User: What is the target, and what does its binding site look like?

Advisor: It is the ribosomal silencing factor RsfS from a Myxococcales bacterium. The site combines strands, helices and loops, with aromatic and aliphatic side chains bordered by acidic ones.

User: Here is the target sequence: MIKPPDAESRAFAIFVADALSEKKGSDVTILEVGPIVGYTEYFVVCNGRSDRLVKALADHVCRHSREQLKRHTLSTEGTERGQWALLDFGDIVVHIFRDQERVFYDLDGLWEDAPRVPYEPPPPPVAAMGT

And here is the starting design, an 81-residue minibinder: MKEIEKILELIDKFPEEDREEILKLFEEFVKKYPEGGPVYGLIKLILRKALKFLKEGEPAKEKYEKTIKAIKKLLRSYIKR

Predicted complex (target, then binder):
């Protein structure tokens, strides 16, 4: 039994999560929402600590996905203000919040019934972290 | 205000039974969050997806029903906050 769209979409969600983590996105979470919401298969949710970082994360994801995987957004919302950027790729929707907006809108709680995809961000370089 | 008008235009395109409930919920939402903010973008995205599934008809009927349920859940949740 083959589920190519789900497997391909899951891999894409992880690819986006990696891109966000590499560009200093925090609290990166992947929600398996397809059976629940119907309009997409996964949410990838992330914080940026500032408006500028949120915008940069959104730009990076769009550019990186297009260049590496030939994946293009169908639509975007909120990328200019940098408070909550929405990137609709069809099979996944990427949510990039400022910290304050992440807490207020609490998509994790709203969709608490959605399984999380197990995800570990790549570790930071040890020398750069000063541990 | 332009985001509210765009969303109302989208809502007007739905079948009567879904339209009336979504409109009621959205109007309550706007009373509580009149500044709108980034959440209006999410509402607009979900409504556009639902209308696309509605236009596709029977092959997308299950997706339509789930998407309608999702937008109602989203609006109800934020109204209660």
């Amino acid at each position: 039994m083959i589920k190519p769209p789900d497997a391909e979409s899951r891999a894409f969600a992880i690819f986006v999560a990696d891109a966000l983590s590499e560009k200093k996105g925090s609290d990166v979470t992947i929600l398996e929402v397809g059976p629940i919401v119907g309009y997409t298969e996964y949410f990838v949710v992330c914080n940026g600590r500032s408006d500028r970082l949120v915008k940069a994360l959104a730009d990076h994801v769009c550019r990186h996905s297009r260049e590496q995987l030939k994946r293009h957004t169908l639509s975007t919302e909120g990328t200019e203000r940098g408070q909550w950027a929405l990137l609709d790729f069809g099979d996944i929707v990427v949510h990039i919040f400022r910290d304050q907006e992440r807490v207020f809108y609490d998509l994790d709680g709203l969709w608490e019934d959605a399984p999380r995809v197990p995800y570990e961000p790549p570790p930071p370089p040890v020398a750069a972290m000063g541990t | 205000m332009k985001e509210i008008e765009k969303i109302l235009e989208l809502i007007d395109k739905f079948p009567e039974e879904d339209r009336e409930e979504i409109l009621k919920l959205f109007e309550e939402f706007v009373k509580k969050y009149p500044e709108g903010g980034p959440v209006y973008g999410l509402i607009k995205l979900i409504l556009r997806k639902a209308l696309k599934f509605l236009k596709e008809g029977e092959p997308a009927k299950e997706k339509y029903e789930k998407t309608i349920k999702a937008i109602k859940k989203l609006l109800r949740s934020y109204i209660k906050r």

How do they meet?

Advisor: Binder helix 3 lies across target Trp84, Leu86 and Tyr39, while helix 4 runs from target Val37 past Leu110 to Tyr105. All structures and effects here come from a prediction model, with no binding measured. Each step is compared with the reference, the best design so far.

User: What does Arg81Gln do? Binder Arg81 hydrogen-bonds to the backbone of target Phe104 and Tyr105.

Advisor: It is predicted to be harmless, with no gain, so the reference stays. Gln81 only grazes Phe104, suggesting that those bonds at the binder's tip contribute little.

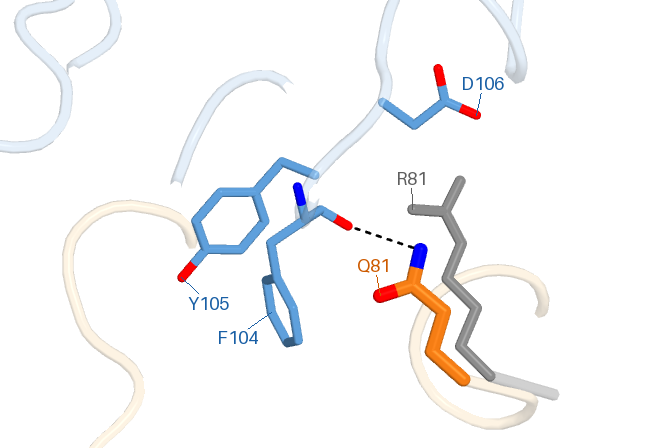
Arg81Gln beside target Phe104, Tyr105 and Asp106, with the old side chain gray, the new one orange and target residues blue. In every panel, a dashed line is a polar contact in that particular model; the description keeps to bonds found in a majority of the models.

User: And Ile22Leu? Ile22, in binder helix 2, makes no lasting contact with the target.

Advisor: Expect a large drop in predicted affinity. Leu22 also stays clear, but binder Tyr33 leaves target Phe104, and binder Thr67 loses a hydrogen bond to target Val37. The different branching may disturb the binder's internal packing.

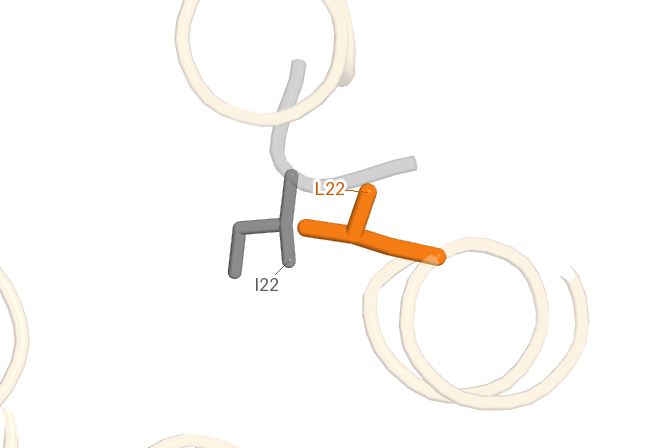
Ile22Leu, with the old binder laid onto the new pose and no target residue close enough to draw.

User: Ala70, in binder helix 4, nestles against target Val37 and Trp111. How does Ala70Leu fare?

Advisor: It is predicted to be harmful. Leu70 merely brushes target Leu110, binder Lys66 leaves target Pro35 and Gly38, and the backbone bond between binder Thr67 and target Val37 disappears. The larger side chain probably pushes the helix away.

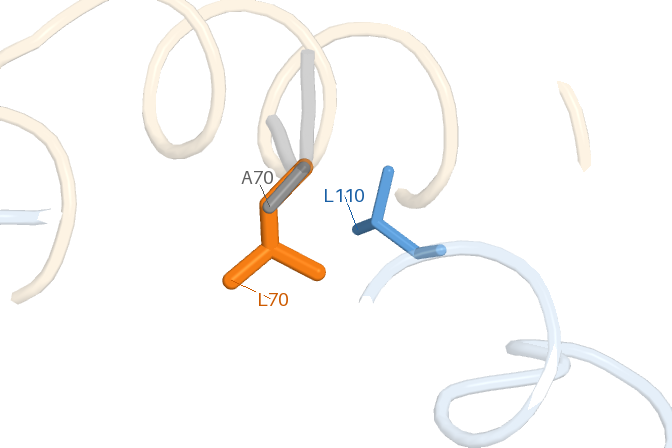
Ala70Leu near target Leu110, with the old binder laid onto the new pose.

User: What about Gly36Leu/Lys73Tyr? Binder Gly36 skims target Tyr105, while Lys73 rests on target Leu110 and Trp111 and bonds to the Leu110 backbone.

Advisor: The pair is expected to reduce affinity. Leu36 gains nothing, and Tyr73 keeps only a contact with Leu110. The pose shifts, making some new contacts but breaking others, including the salt bridge from binder Lys49 to target Asp88. Either mutation could be responsible.

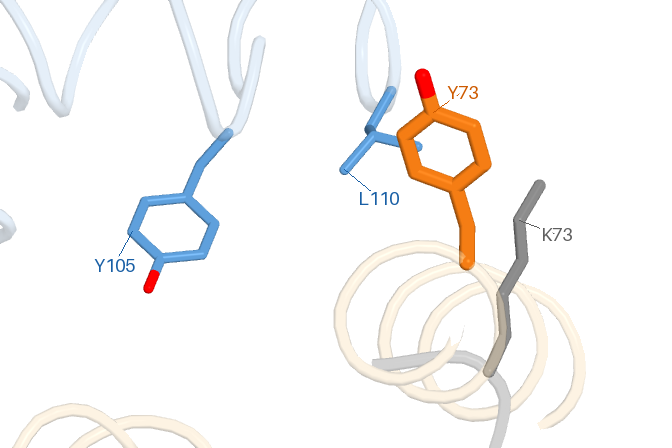
Lys73Tyr with target Tyr105 and Leu110, the old binder laid onto the new pose.

User: Binder Ile46 and Phe53, in helix 3, both lean on target Tyr39. What comes of Ile46Met/Phe53Tyr?

Advisor: Predicted affinity is essentially unchanged, and the reference stays. Both replacements still meet Tyr39, so similar side chains seem able to cover that ring equally well.

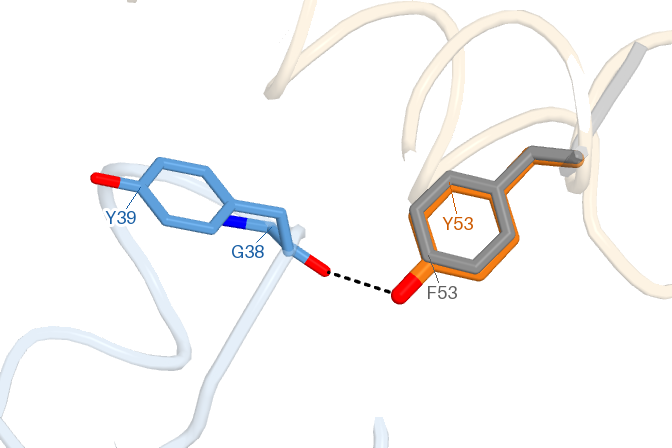
Phe53Tyr beside target Gly38 and Tyr39.

User: What happens with Gly41Asp? Gly41, in binder helix 3, hardly reaches target Glu77 and Leu86.

Advisor: This is predicted to be helpful and becomes the reference. Asp41 lies against Glu77 despite their like charges, so the contacts do not readily explain the gain. Replacing a flexible glycine may steady the helix, and nearby binder Lys44 could offset the charge.

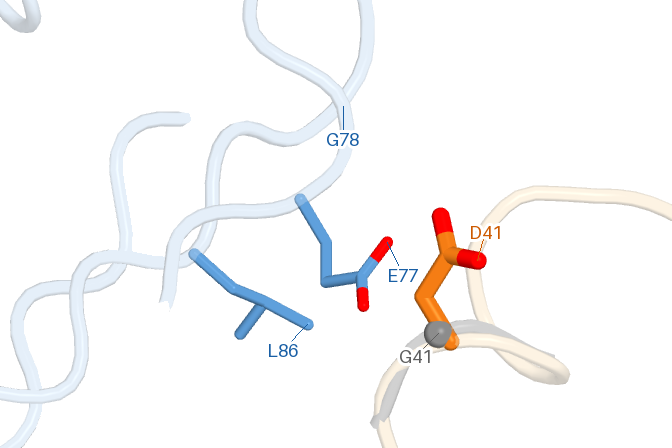
Gly41Asp with target Glu77, Gly78 and Leu86.

User: And Tyr78Ser? Tyr78, in binder helix 4, lies against target Tyr105 and hydrogen-bonds to its backbone.

Advisor: Affinity is expected to fall. Ser78 has no persistent target contact. Serine keeps a hydroxyl, but presumably lacks the reach for the bond, and has no ring to bury.

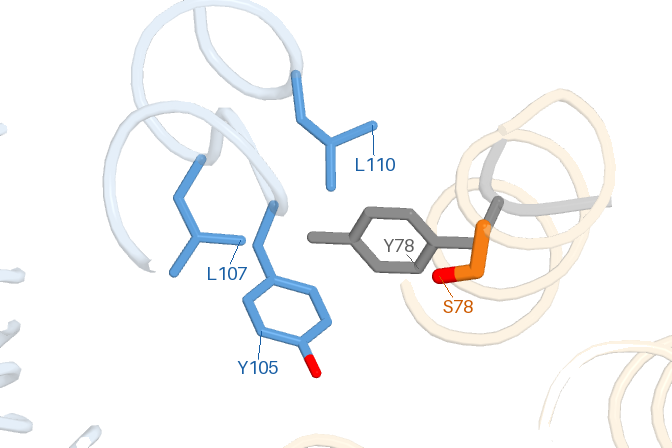
Tyr78Ser with target Tyr105, Leu107 and Leu110.

User: Gly37, in the binder loop before helix 3, has no regular target partner. What does Gly37Glu do?

Advisor: It is expected to enhance affinity greatly, and the reference now carries it alongside Asp41. Glu37 hydrogen-bonds to target Tyr105. A carboxylate is a good acceptor for a tyrosine hydroxyl, and losing glycine may also stiffen the loop.

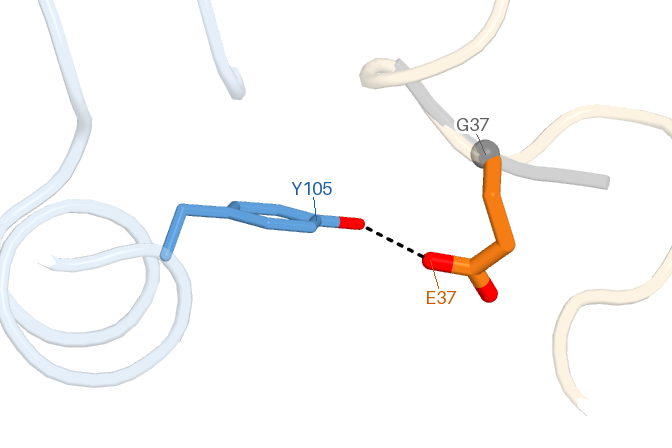
Gly37Glu beside target Tyr105.

User: How about Phe29Tyr? Phe29 sits in binder helix 2, without a stable target contact.

Advisor: The prediction is that it is harmful. Tyr29 makes no such contact either, so the interface offers no explanation. The added hydroxyl may fit poorly within the binder.

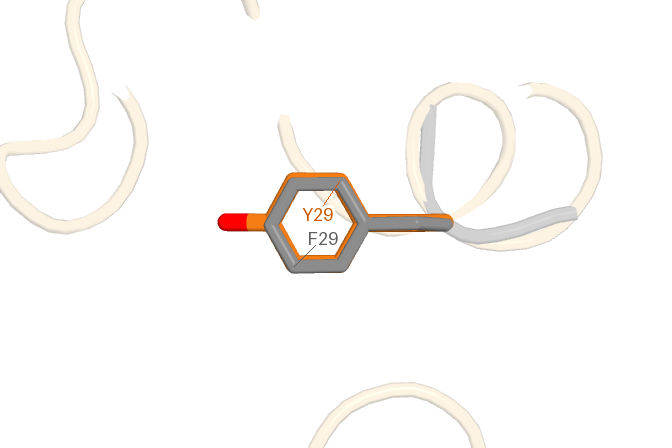
Phe29Tyr, with no target residue close enough to draw.

User: What of Leu45Phe/Lys49Arg in binder helix 3? Leu45 touches target Tyr39, Leu86 and Asp88, while Lys49 lies along Tyr39 and forms a salt bridge with Asp88.

Advisor: Together they are expected to reduce affinity. Both keep their partners, Phe45 adds target Val93, and Arg49 adds a bond to the Tyr39 backbone. The contacts leave the loss unexplained, though the extra bulk might cause crowding.

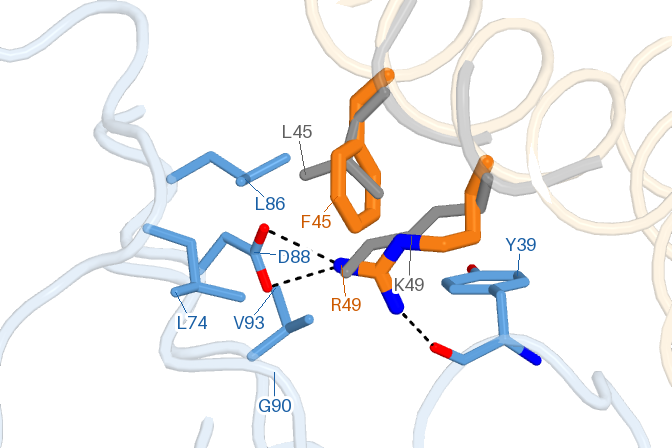
Leu45Phe/Lys49Arg with target Tyr39, Leu86, Asp88 and Val93.

User: And Lys49His alone, starting from the same contacts with Tyr39 and Asp88?

Advisor: That is predicted to be harmless but no better, so Lys49 stays. His49 still meets Tyr39 and replaces the salt bridge with a hydrogen bond, while binder Leu45 loses target Leu86. A neutral polar partner may be enough for Asp88.

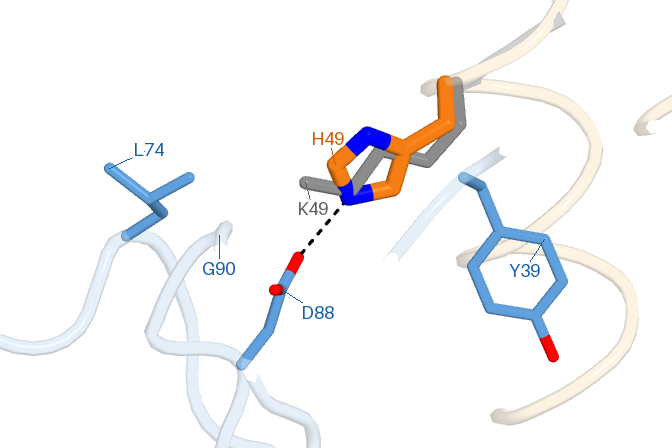
Lys49His with target Tyr39, Leu74, Asp88 and Gly90.

User: Ile11, in binder helix 1, does not engage the target. What follows from Ile11Val?

Advisor: Little change in affinity is expected, and the reference stands. Val11 also stays out of the interface, and the fold apparently tolerates a slightly smaller branched residue.

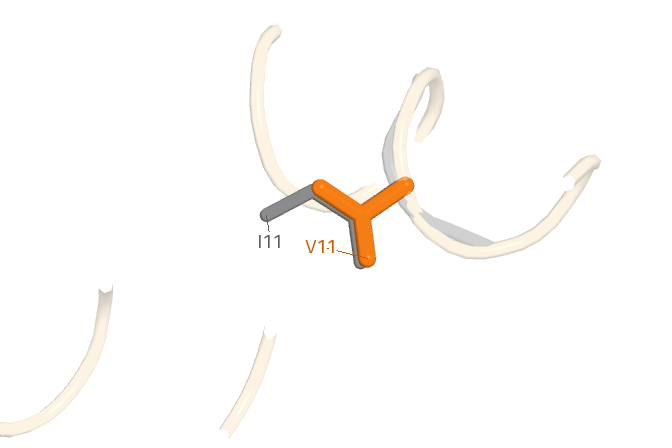
Ile11Val, with no target residue near enough to show.

User: What about Thr67Tyr/Tyr78Phe? Binder Thr67 bonds to the backbone of target Val37 and touches target Tyr39, while Tyr78 holds target Tyr105 through contact and a backbone bond.

Advisor: This is predicted to be very harmful. The binder has no reliably modelled position, so its contacts cannot be read. Tyrosine may be too large for the close approach at 67, and Phe78 lacks the bonding hydroxyl, but their effects cannot be separated.

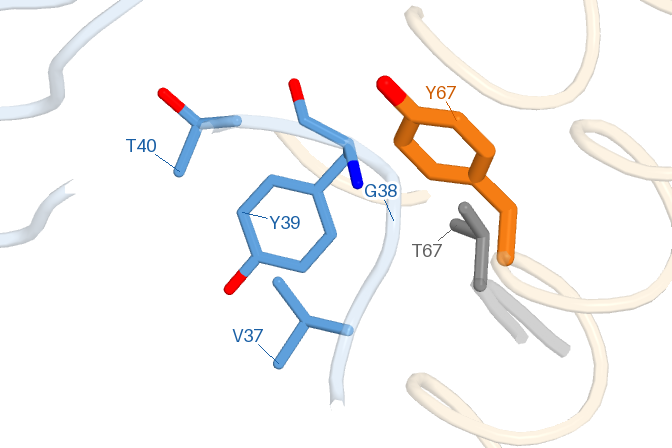
Thr67Tyr with target Val37, Gly38, Tyr39 and Thr40.

User: And Lys63Ala/Ala70Ile? Binder Lys63 only skirts target Lys3 and Gly38, and Ala70 sits against target Val37 and Trp111.

Advisor: Lower affinity is expected. Ala63 remains marginal, while Ile70 keeps its partners and adds target Ile36. Some contacts form elsewhere, but binder Thr67 again loses its backbone bond to Val37. The resemblance to Ala70Leu suggests crowding at 70, although Ala63 could contribute.

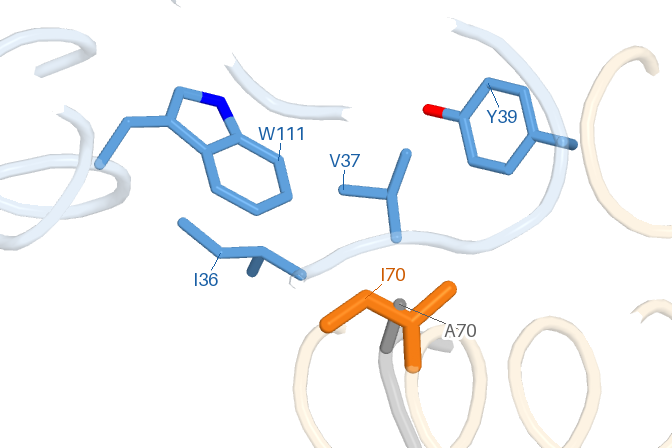
Ala70Ile with target Ile36, Val37, Tyr39 and Trp111.

User: Binder Leu42 rests on target Trp84, Leu86 and His95, and binder Ser77 scarcely meets target Leu110. How does Leu42Tyr/Ser77Phe do?

Advisor: The pair is predicted to be helpful, and both join the reference. Tyr42 keeps the old contacts, reaches target Leu107 and hydrogen-bonds to target Tyr39 and Trp111. Phe77 covers target Asp106, Gly109 and Leu110. Binder Lys73 gains a salt bridge to target Asp113, though binder Leu45 loses Leu86 and Asp88. Both rings plausibly fill unused space, but neither can be credited alone.

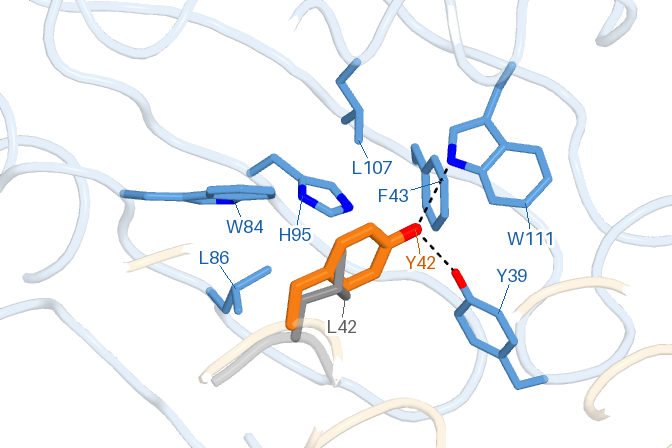
Leu42Tyr with target Tyr39, Trp84, Leu86, His95, Leu107 and Trp111.

User: What does Ala70Met/Lys73Ser do? Binder Ala70 now touches target Val37, while Lys73 meets target Leu110 and Trp111 and pairs with Asp113.

Advisor: It is expected to reduce affinity. Met70 adds Trp111, but Ser73 loses hold of the target, and binder Tyr42 loses Leu107 and its bond to Trp111. Methionine may crowd the tyrosine, and serine cannot replace lysine's length or charge.

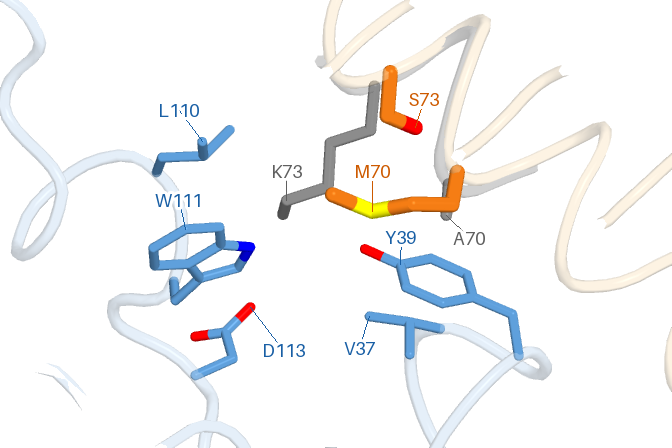
Ala70Met/Lys73Ser with target Val37, Tyr39, Leu110, Trp111 and Asp113.

User: And Pro38Asn/Arg81Glu? Binder Pro38 sits against target Gln83, Trp84 and Tyr105, and Arg81 now forms a salt bridge with target Asp106.

Advisor: The predicted effect is harmful. Asn38 keeps only Trp84 and Glu81 has no lasting partner, although binder Leu45 regains target Asp88. Losing proline's rigid ring or placing an acid near Asp106 could each account for it.

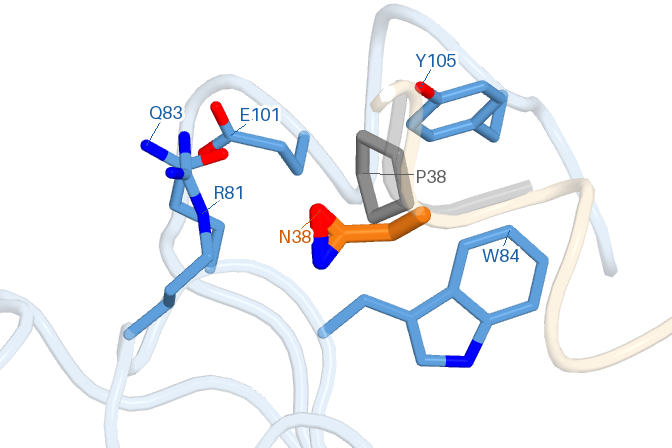
Pro38Asn with target Arg81, Gln83, Trp84, Glu101 and Tyr105.

User: Which design is best overall?

Advisor: The one carrying Gly37Glu/Gly41Asp/Leu42Tyr/Ser77Phe. Its interface is confidently modelled, and its predicted affinity is far better than that of the starting design.

Its sequence is: MKEIEKILELIDKFPEEDREEILKLFEEFVKKYPEGEPVYDYIKLILRKALKFLKEGEPAKEKYEKTIKAIKKLLRFYIKR

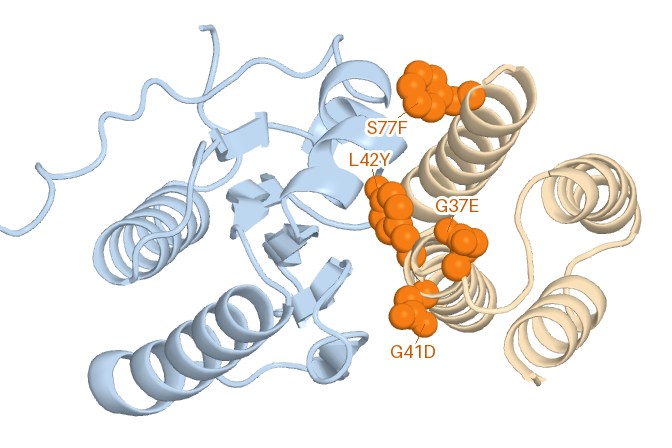
The whole final complex, with the target pale blue, the binder pale orange and side chains that differ from the start as orange spheres.

User: So what does this target want from a binder?

Advisor: The predictions favor surrounding target Tyr105 with a hydrogen-bond acceptor at binder position 37, proline at 38 and tyrosine at 78. They favor aspartate over glycine at 41 and, as a pair, tyrosine at 42 reaching across target Trp84 and Leu86 and phenylalanine at 77 over target Leu110.

Around target Tyr39, the favored designs keep nonpolar or aromatic residues at binder 45, 46 and 53. Small residues at binder 67 and 70 appear to let helix 4 bond to the target Val37 backbone. The target's acidic rim is met by binder Lys44 and Arg48 at Glu77, lysine or histidine at 49 at Asp88, and Lys73 at Asp113.

The predictions argue against enlarging binder Ala70, shrinking Tyr78, or enlarging 45 and 49 together. With less certainty, since other mutations came along, they disfavor bulk at 67, replacing Pro38 or Lys73, and an acid at 81. They also favor keeping binder Ile22 and Phe29, where even conservative changes away from the interface lower predicted affinity.